Variants of a helical minibinder against a PLAT domain-containing protein

The surface this binder covers is made entirely of loops, on a PLAT domain-containing protein from Acanthomorphata. It presents several phenylalanines, a tyrosine and a hydrophobic stretch ending in proline, along with an arginine and some acidic residues. The binder has 70 residues in three helices. All structures and shifts in binding described here come from computation, with no experimental measurement behind them.

Target sequence: MFKYQLQVTTGQQSFGGTYDYVFLTLIGKEGESERTELKTCFGFRAGTVKDFTVKTTSSLGELLLIRVEKDPFLVFPEDEWYCSTIVVRTEGGEVLVFPCYRWICRGDKVELRGGRGRSNSLYFLNHILS

Starting binder: NNARLLRLFRQFLKDLVREETPDEAEESLARFQLTLAGSDMKNKDFYRGLAEIIEEGWRNLARKRAALGQ

Predicted complex (target, then binder):
Amino acid sequence: MFKYQLQVTTGQQSFGGTYDYVFLTLIGKEGESERTELKTCFGFRAGTVKDFTVKTTSSLGELLLIRVEKDPFLVFPEDEWYCSTIVVRTEGGEVLVFPCYRWICRGDKVELRGGRGRSNSLYFLNHILS
Amino acid sequence: NNARLLRLFRQFLKDLVREETPDEAEESLARFQLTLAGSDMKNKDFYRGLAEIIEEGWRNLARKRAALGQ
């Protein structure tokens, strides 16, 4: 079982949050994760950071992309989601930043390229651990 | 089935108003109300049910604010 720690940042734009279900797939050099719901109690609120753990049964190798999808909340009309970034930390301690900075709609298959971040690692650790 | 979906939405919104701050709950209710008003859905009885649940949410929020002295 391999674990990936995710930080998902919703932008501060008015109505940038969503109550729709958000799914994520990790795409590595050696395989893809299962499509995983990023479970919340009350959706993704504008200007918030939410933390998730994604698990896989086998190694994905070097992480290349992530795929982000949004599905309907009940049969309620759509609310678009402004995702700013998704940050992924591997069990090996590698931190990968996947910039998004776009509105995500139902039916979109948004694939984000990531790279090793030059972010302040103390900032990331303090956010995760606090 | 619509009746089950309405029951799920009612419980979700009741929990939301109870657990979020009044300002957060207000933002959430306003967003649901705006989204519903802009929708063109065929099932008018289902839409009426959603609208009624949102109005119940507003009444619950008003009671919560009153209890908190706001």

Every replacement is in the binder, and each mutant is built on and compared with the current lead, initially the starting design.

1. Changing tyrosine 47 to leucine leaves predicted binding about the same. Tyr47, in helix 3, has no steady contact with the target, so there may be little to lose. The mutant cannot be placed reliably, however, and the starting design stays.

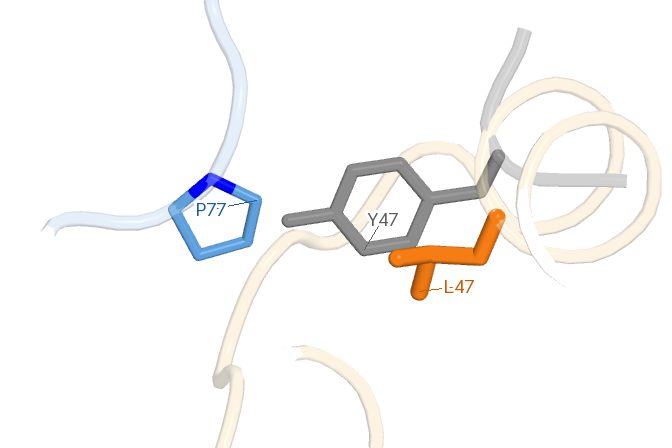
Tyrosine 47 to leucine is shown with target Pro77, with the old side chain gray, the new one orange and the target blue. In every panel, a dashed line is a polar contact in that particular model; a bond that most other predictions lack is treated as absent in the text.

2. Phenylalanine 12 to methionine, together with serine 28 to arginine, is predicted to diminish binding. Phe12 in helix 1 lies against target Tyr19, Phe42 and Phe73, while Ser28 in helix 2 hydrogen-bonds to that tyrosine. Losing the ring or crowding the serine's site could each be costly, but the mutant's position is too uncertain to tell.

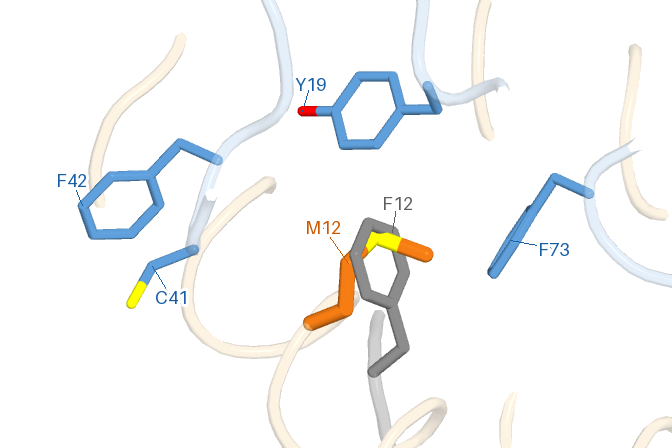
Phenylalanine 12 to methionine is shown among target Tyr19, Cys41, Phe42 and Phe73.

3. Leucine 34 to tyrosine makes little difference to predicted binding. Both side chains reach from helix 2 to target Phe15, so the larger ring apparently adds nothing useful, and leucine stays.

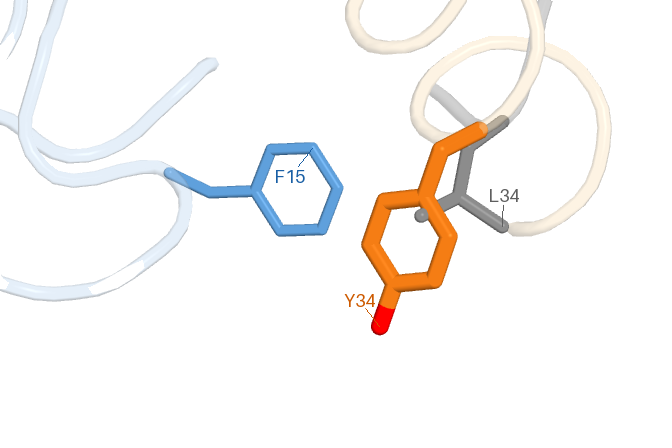
Leucine 34 to tyrosine appears beside target Phe15.

4. Pairing phenylalanine 12 to valine with threonine 35 to tyrosine diminishes computed binding. Valine is probably too short to span the target aromatics that Phe12 touches, and tyrosine may be too bulky where Thr35, in helix 2, meets target Phe76 and Pro77. No dependable model of the complex emerges to support either idea.

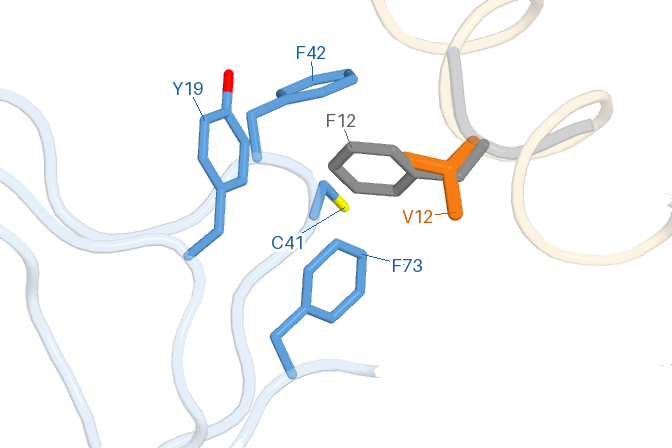
Phenylalanine 12 to valine is drawn with target Tyr19, Cys41, Phe42 and Phe73.

5. The mutant combining glutamate 24 to lysine and leucine 36 to alanine is predicted to diminish binding. In the current lead's second helix, Glu24 lies against target Arg45, and Leu36 against target Phe76 and Pro77. Charge repulsion and lost hydrophobic contact are both plausible, though the new arrangement is unresolved.

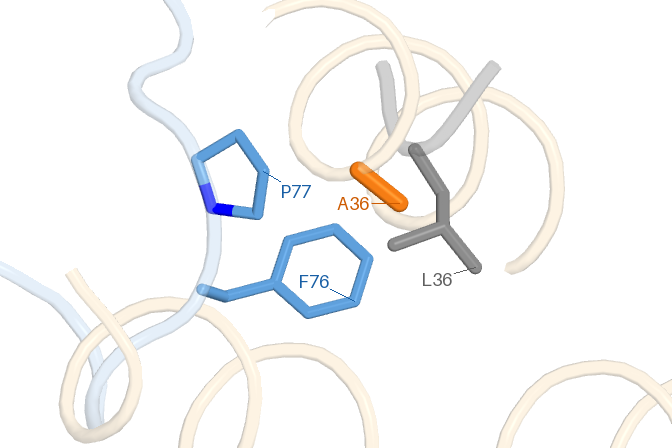
Leucine 36 to alanine is overlaid on the current lead's pose beside target Phe76 and Pro77.

6. With methionine 41 to phenylalanine, predicted binding diminishes. Met41 sits in a binder loop and touches target Pro77. A flexible chain may fit there better than a rigid ring, although the ring's own contacts cannot be established.

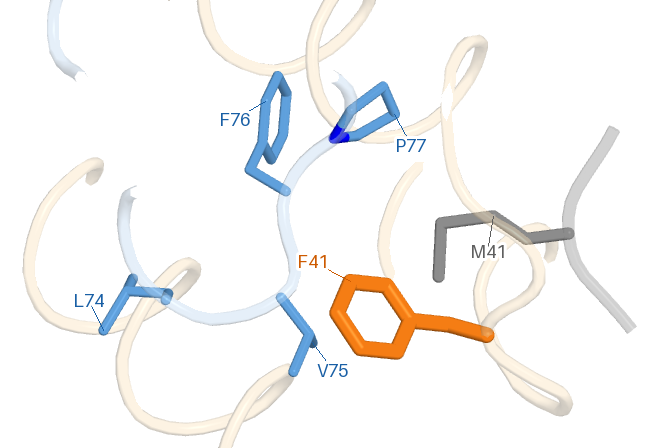
Methionine 41 to phenylalanine is superimposed on the current lead's pose, with target Leu74 through Pro77.

7. Leucine 16 to methionine plus threonine 35 to arginine is expected to diminish binding. Leu16 in helix 1 rests on target Phe42, and Thr35 on target Phe76 and Pro77. A long, charged arginine seems ill suited to that nonpolar patch, but the mutant has no trustworthy placement and methionine may contribute.

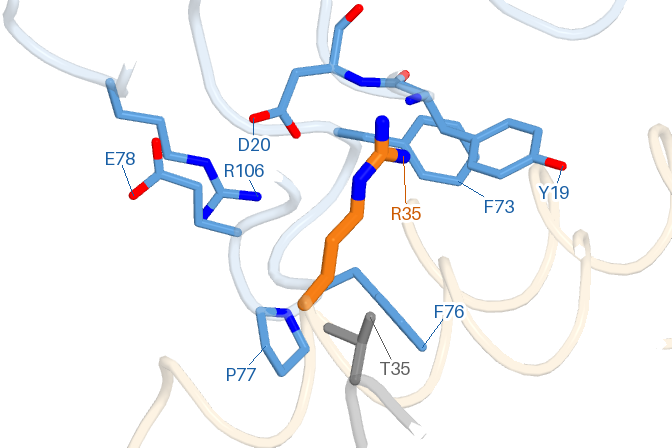
Threonine 35 to arginine is laid onto the current lead's pose among target residues including Tyr19, Phe73, Phe76 and Pro77.

8. Threonine 35 to asparagine, made with glycine 57 to alanine, diminishes modelled binding. Asparagine lacks the methyl group that threonine can offer target Phe76 and Pro77. Gly57 in helix 3 makes no lasting target contact, though alanine could affect the binder's own packing. The complex is uncertain, and the two effects cannot be separated.

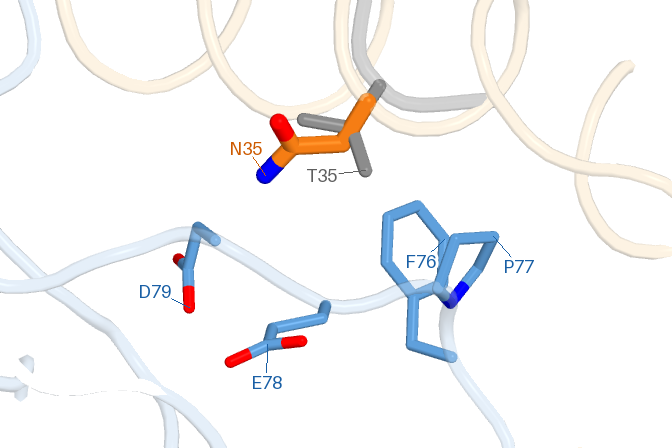
Threonine 35 to asparagine is overlaid on the current lead's pose, with target Phe76 through Asp79.

9. Leucine 34 to histidine is predicted to boost binding. Histidine keeps the contact with target Phe15, and the binder's Arg31, a helical turn away, gains a salt bridge to target Asp79. Since leucine and tyrosine also touch Phe15, the benefit may be indirect, through that neighbour. This mutant becomes the current lead.

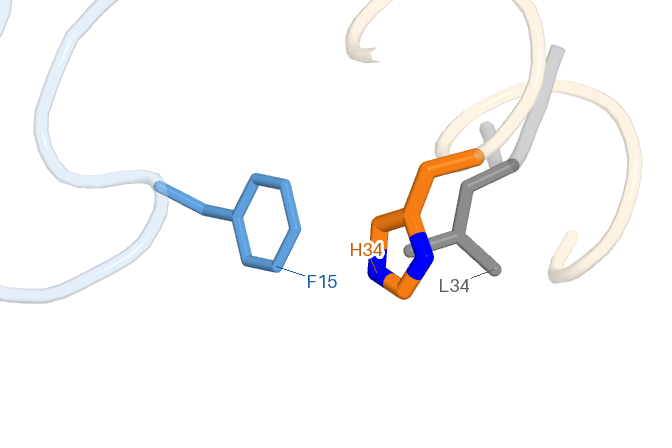
Leucine 34 to histidine is shown against target Phe15.

10. Changing arginine 31 to histidine boosts predicted binding greatly. Arg31 lies against target Phe15, Gly17 and Tyr19, with a hydrogen bond to the Gly17 backbone and the salt bridge to Asp79. Histidine gives up those polar links but keeps the packing, and it both touches and hydrogen-bonds to Asp79, which the binder's Thr35 now reaches too. The compact ring probably lets helix 2 sit more snugly. His31 is carried forward.

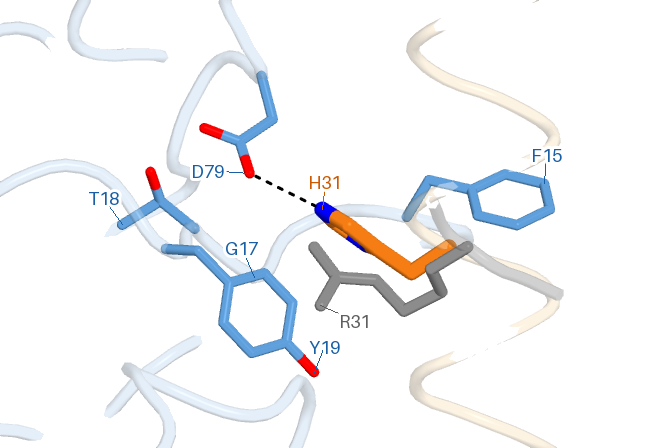
Arginine 31 to histidine appears among target Phe15, Gly17, Thr18, Tyr19 and Asp79.

11. Phenylalanine 32 to tryptophan is predicted to diminish binding sharply. Either ring reaches from helix 2 to target Tyr19, Phe73 and Phe76, but the contacts of helix 1 change. Binder Leu8 loses target Leu74, and binder Phe9 loses Phe73 and Leu74, while binder Leu5 and Leu16 pick up Leu74 and Tyr19, respectively. The larger indole seems to displace its neighbours.

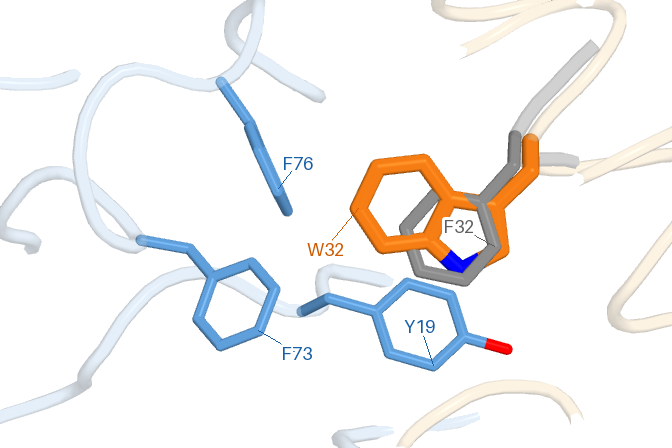
Phenylalanine 32 to tryptophan is drawn with target Tyr19, Phe73 and Phe76.

12. Serine 28 to tyrosine greatly diminishes computed binding. In the current lead, Ser28 hydrogen-bonds to target Tyr19 and Arg45. Tyrosine trades those bonds for packing against target Phe42 and Arg45, while binder Phe12 loses target Tyr19 and binder Thr35 loses target Asp79. The site appears to need something small and polar.

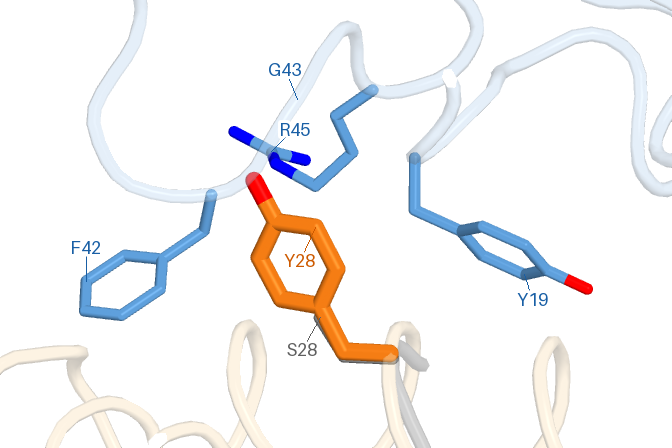
Serine 28 to tyrosine is shown with target Tyr19, Phe42, Gly43 and Arg45.

13. With glutamate 20 to tyrosine, binding is expected to diminish steeply. From the loop after helix 1, Glu20 touches target Phe42 and forms a salt bridge with target Arg45. Neutral tyrosine cannot supply that charge pairing, a likely cause even though the mutant's placement is unreliable.

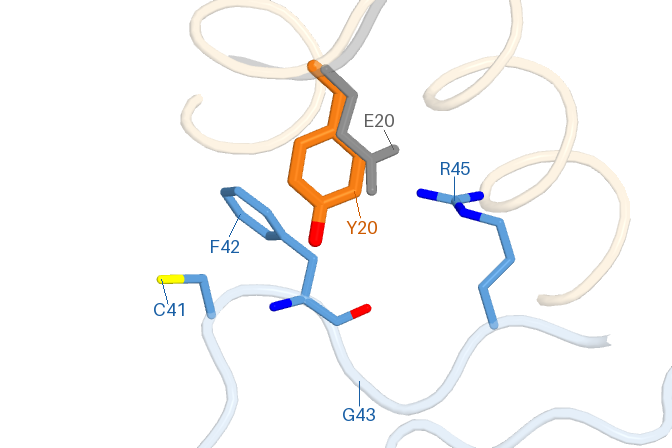
Glutamate 20 to tyrosine is laid onto the current lead's pose beside target Cys41, Phe42, Gly43 and Arg45.

14. Together, phenylalanine 12 to glutamine and aspartate 15 to glycine are predicted to diminish binding severely. Both original residues touch target Phe42, and Phe12 also meets target Tyr19 and Phe73. Glutamine puts a polar group in place of the ring, and glycine may loosen helix 1. Either could matter, and no convincing bound arrangement is found.

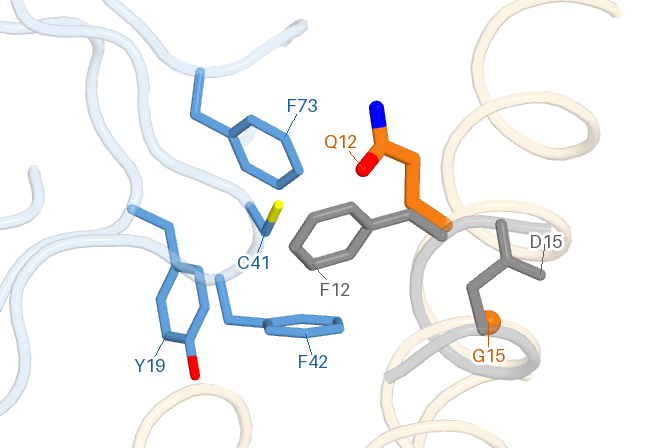
Phenylalanine 12 to glutamine and aspartate 15 to glycine appear with target Tyr19, Cys41, Phe42 and Phe73.

15. Leucine 5 to aspartate boosts modelled binding. Near the start of helix 1, leucine touches target Val75, whereas aspartate touches Leu74 as well. A carboxylate can accept hydrogen bonds from exposed backbone and often suits a helix's amino end, either of which may help. Asp5 joins the current lead.

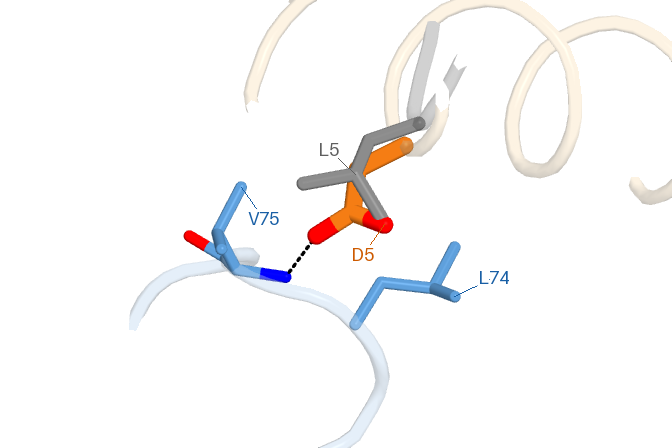
Leucine 5 to aspartate is shown beside target Leu74 and Val75.

16. Glycine 38 to arginine, combined with phenylalanine 46 to valine, is predicted to boost binding. At the end of helix 2, Gly38 has no steady target contact, and arginine only grazes target Glu80. In helix 3, valine keeps the contact with target Val75. Charge attraction or an easier fit could contribute, but these small differences do not settle the cause. Both replacements are kept.

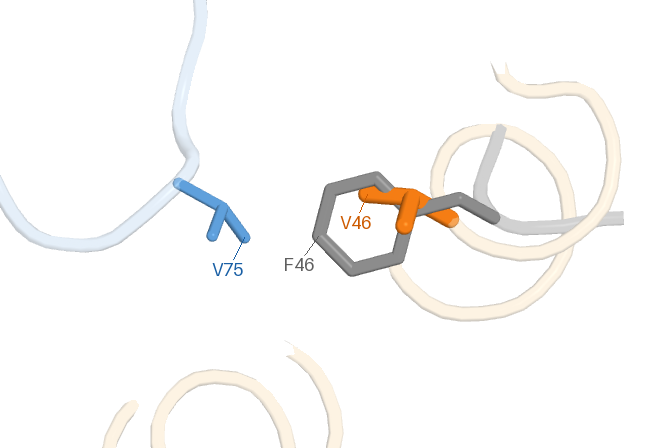
Phenylalanine 46 to valine is drawn against target Val75.

17. Aspartate 5 to histidine with phenylalanine 32 to tryptophan diminishes predicted binding. In the current lead, Asp5 hydrogen-bonds to the backbone of target Val75, and histidine keeps the packing without that bond. Trp32 loses target Phe73, and binder Thr35 loses target Asp79. The tryptophan is suspect given mutant 11, though both replacements may contribute.

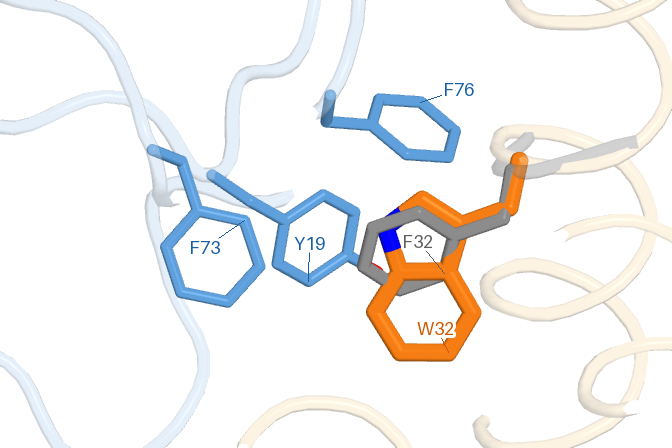
Phenylalanine 32 to tryptophan appears among target Tyr19, Phe73 and Phe76.

18. Phenylalanine 9 to methionine leaves computed binding essentially unchanged. From helix 1, methionine retains target Phe73 and Phe76 and adds Leu74. Binder Leu16 gains target Tyr19, while target Phe76 gains binder Leu36 and loses binder Ile54. The exchanges seem to balance, and Phe9 stays.

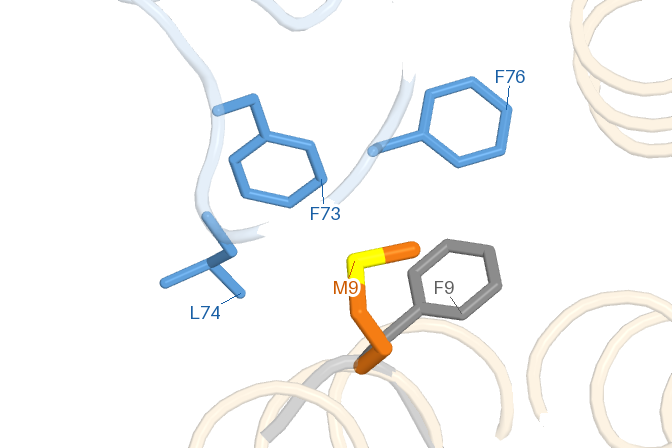
Phenylalanine 9 to methionine is shown with target Phe73, Leu74 and Phe76.

The best design overall is mutant 16, which carries Asp5, His31, His34, Arg38 and Val46. It is predicted to bind far better than the start, and its interface is modelled with confidence.

Final binder: NNARDLRLFRQFLKDLVREETPDEAEESLAHFQHTLARSDMKNKDVYRGLAEIIEEGWRNLARKRAALGQ

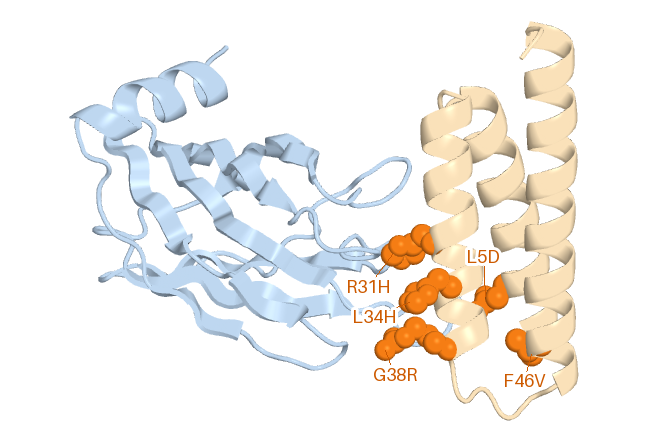
The whole final complex shows the target in pale blue and the binder in pale orange, with side chains that differ from the start as orange spheres.

Against this target, the predictions favor a hydrophobic centre of closely matched size. Binder Phe12 and Phe32 share target Tyr19 and Phe73 and extend to Phe42 and Phe76, respectively, while position 9 accepts phenylalanine or methionine. Binder Thr35, Leu36 and Met41 cover target Pro77. The case for keeping Phe12, Thr35 and Leu36 is less direct, since it rests on paired replacements.

Around that centre, the predictions favor mostly compact polar side chains on the binder: above all His31 facing target Asp79, along with His34 beside target Phe15, Ser28 bonding to target Tyr19 and Arg45, Glu20 pairing with that arginine, and Asp5 at the backbone of target Val75. Binder Arg38 and Val46 are favored as a pair. The changes to avoid are bulkier rings at binder positions 28, 32 and 41, loss of the acid at 20 and, probably, loss of the ring at 12.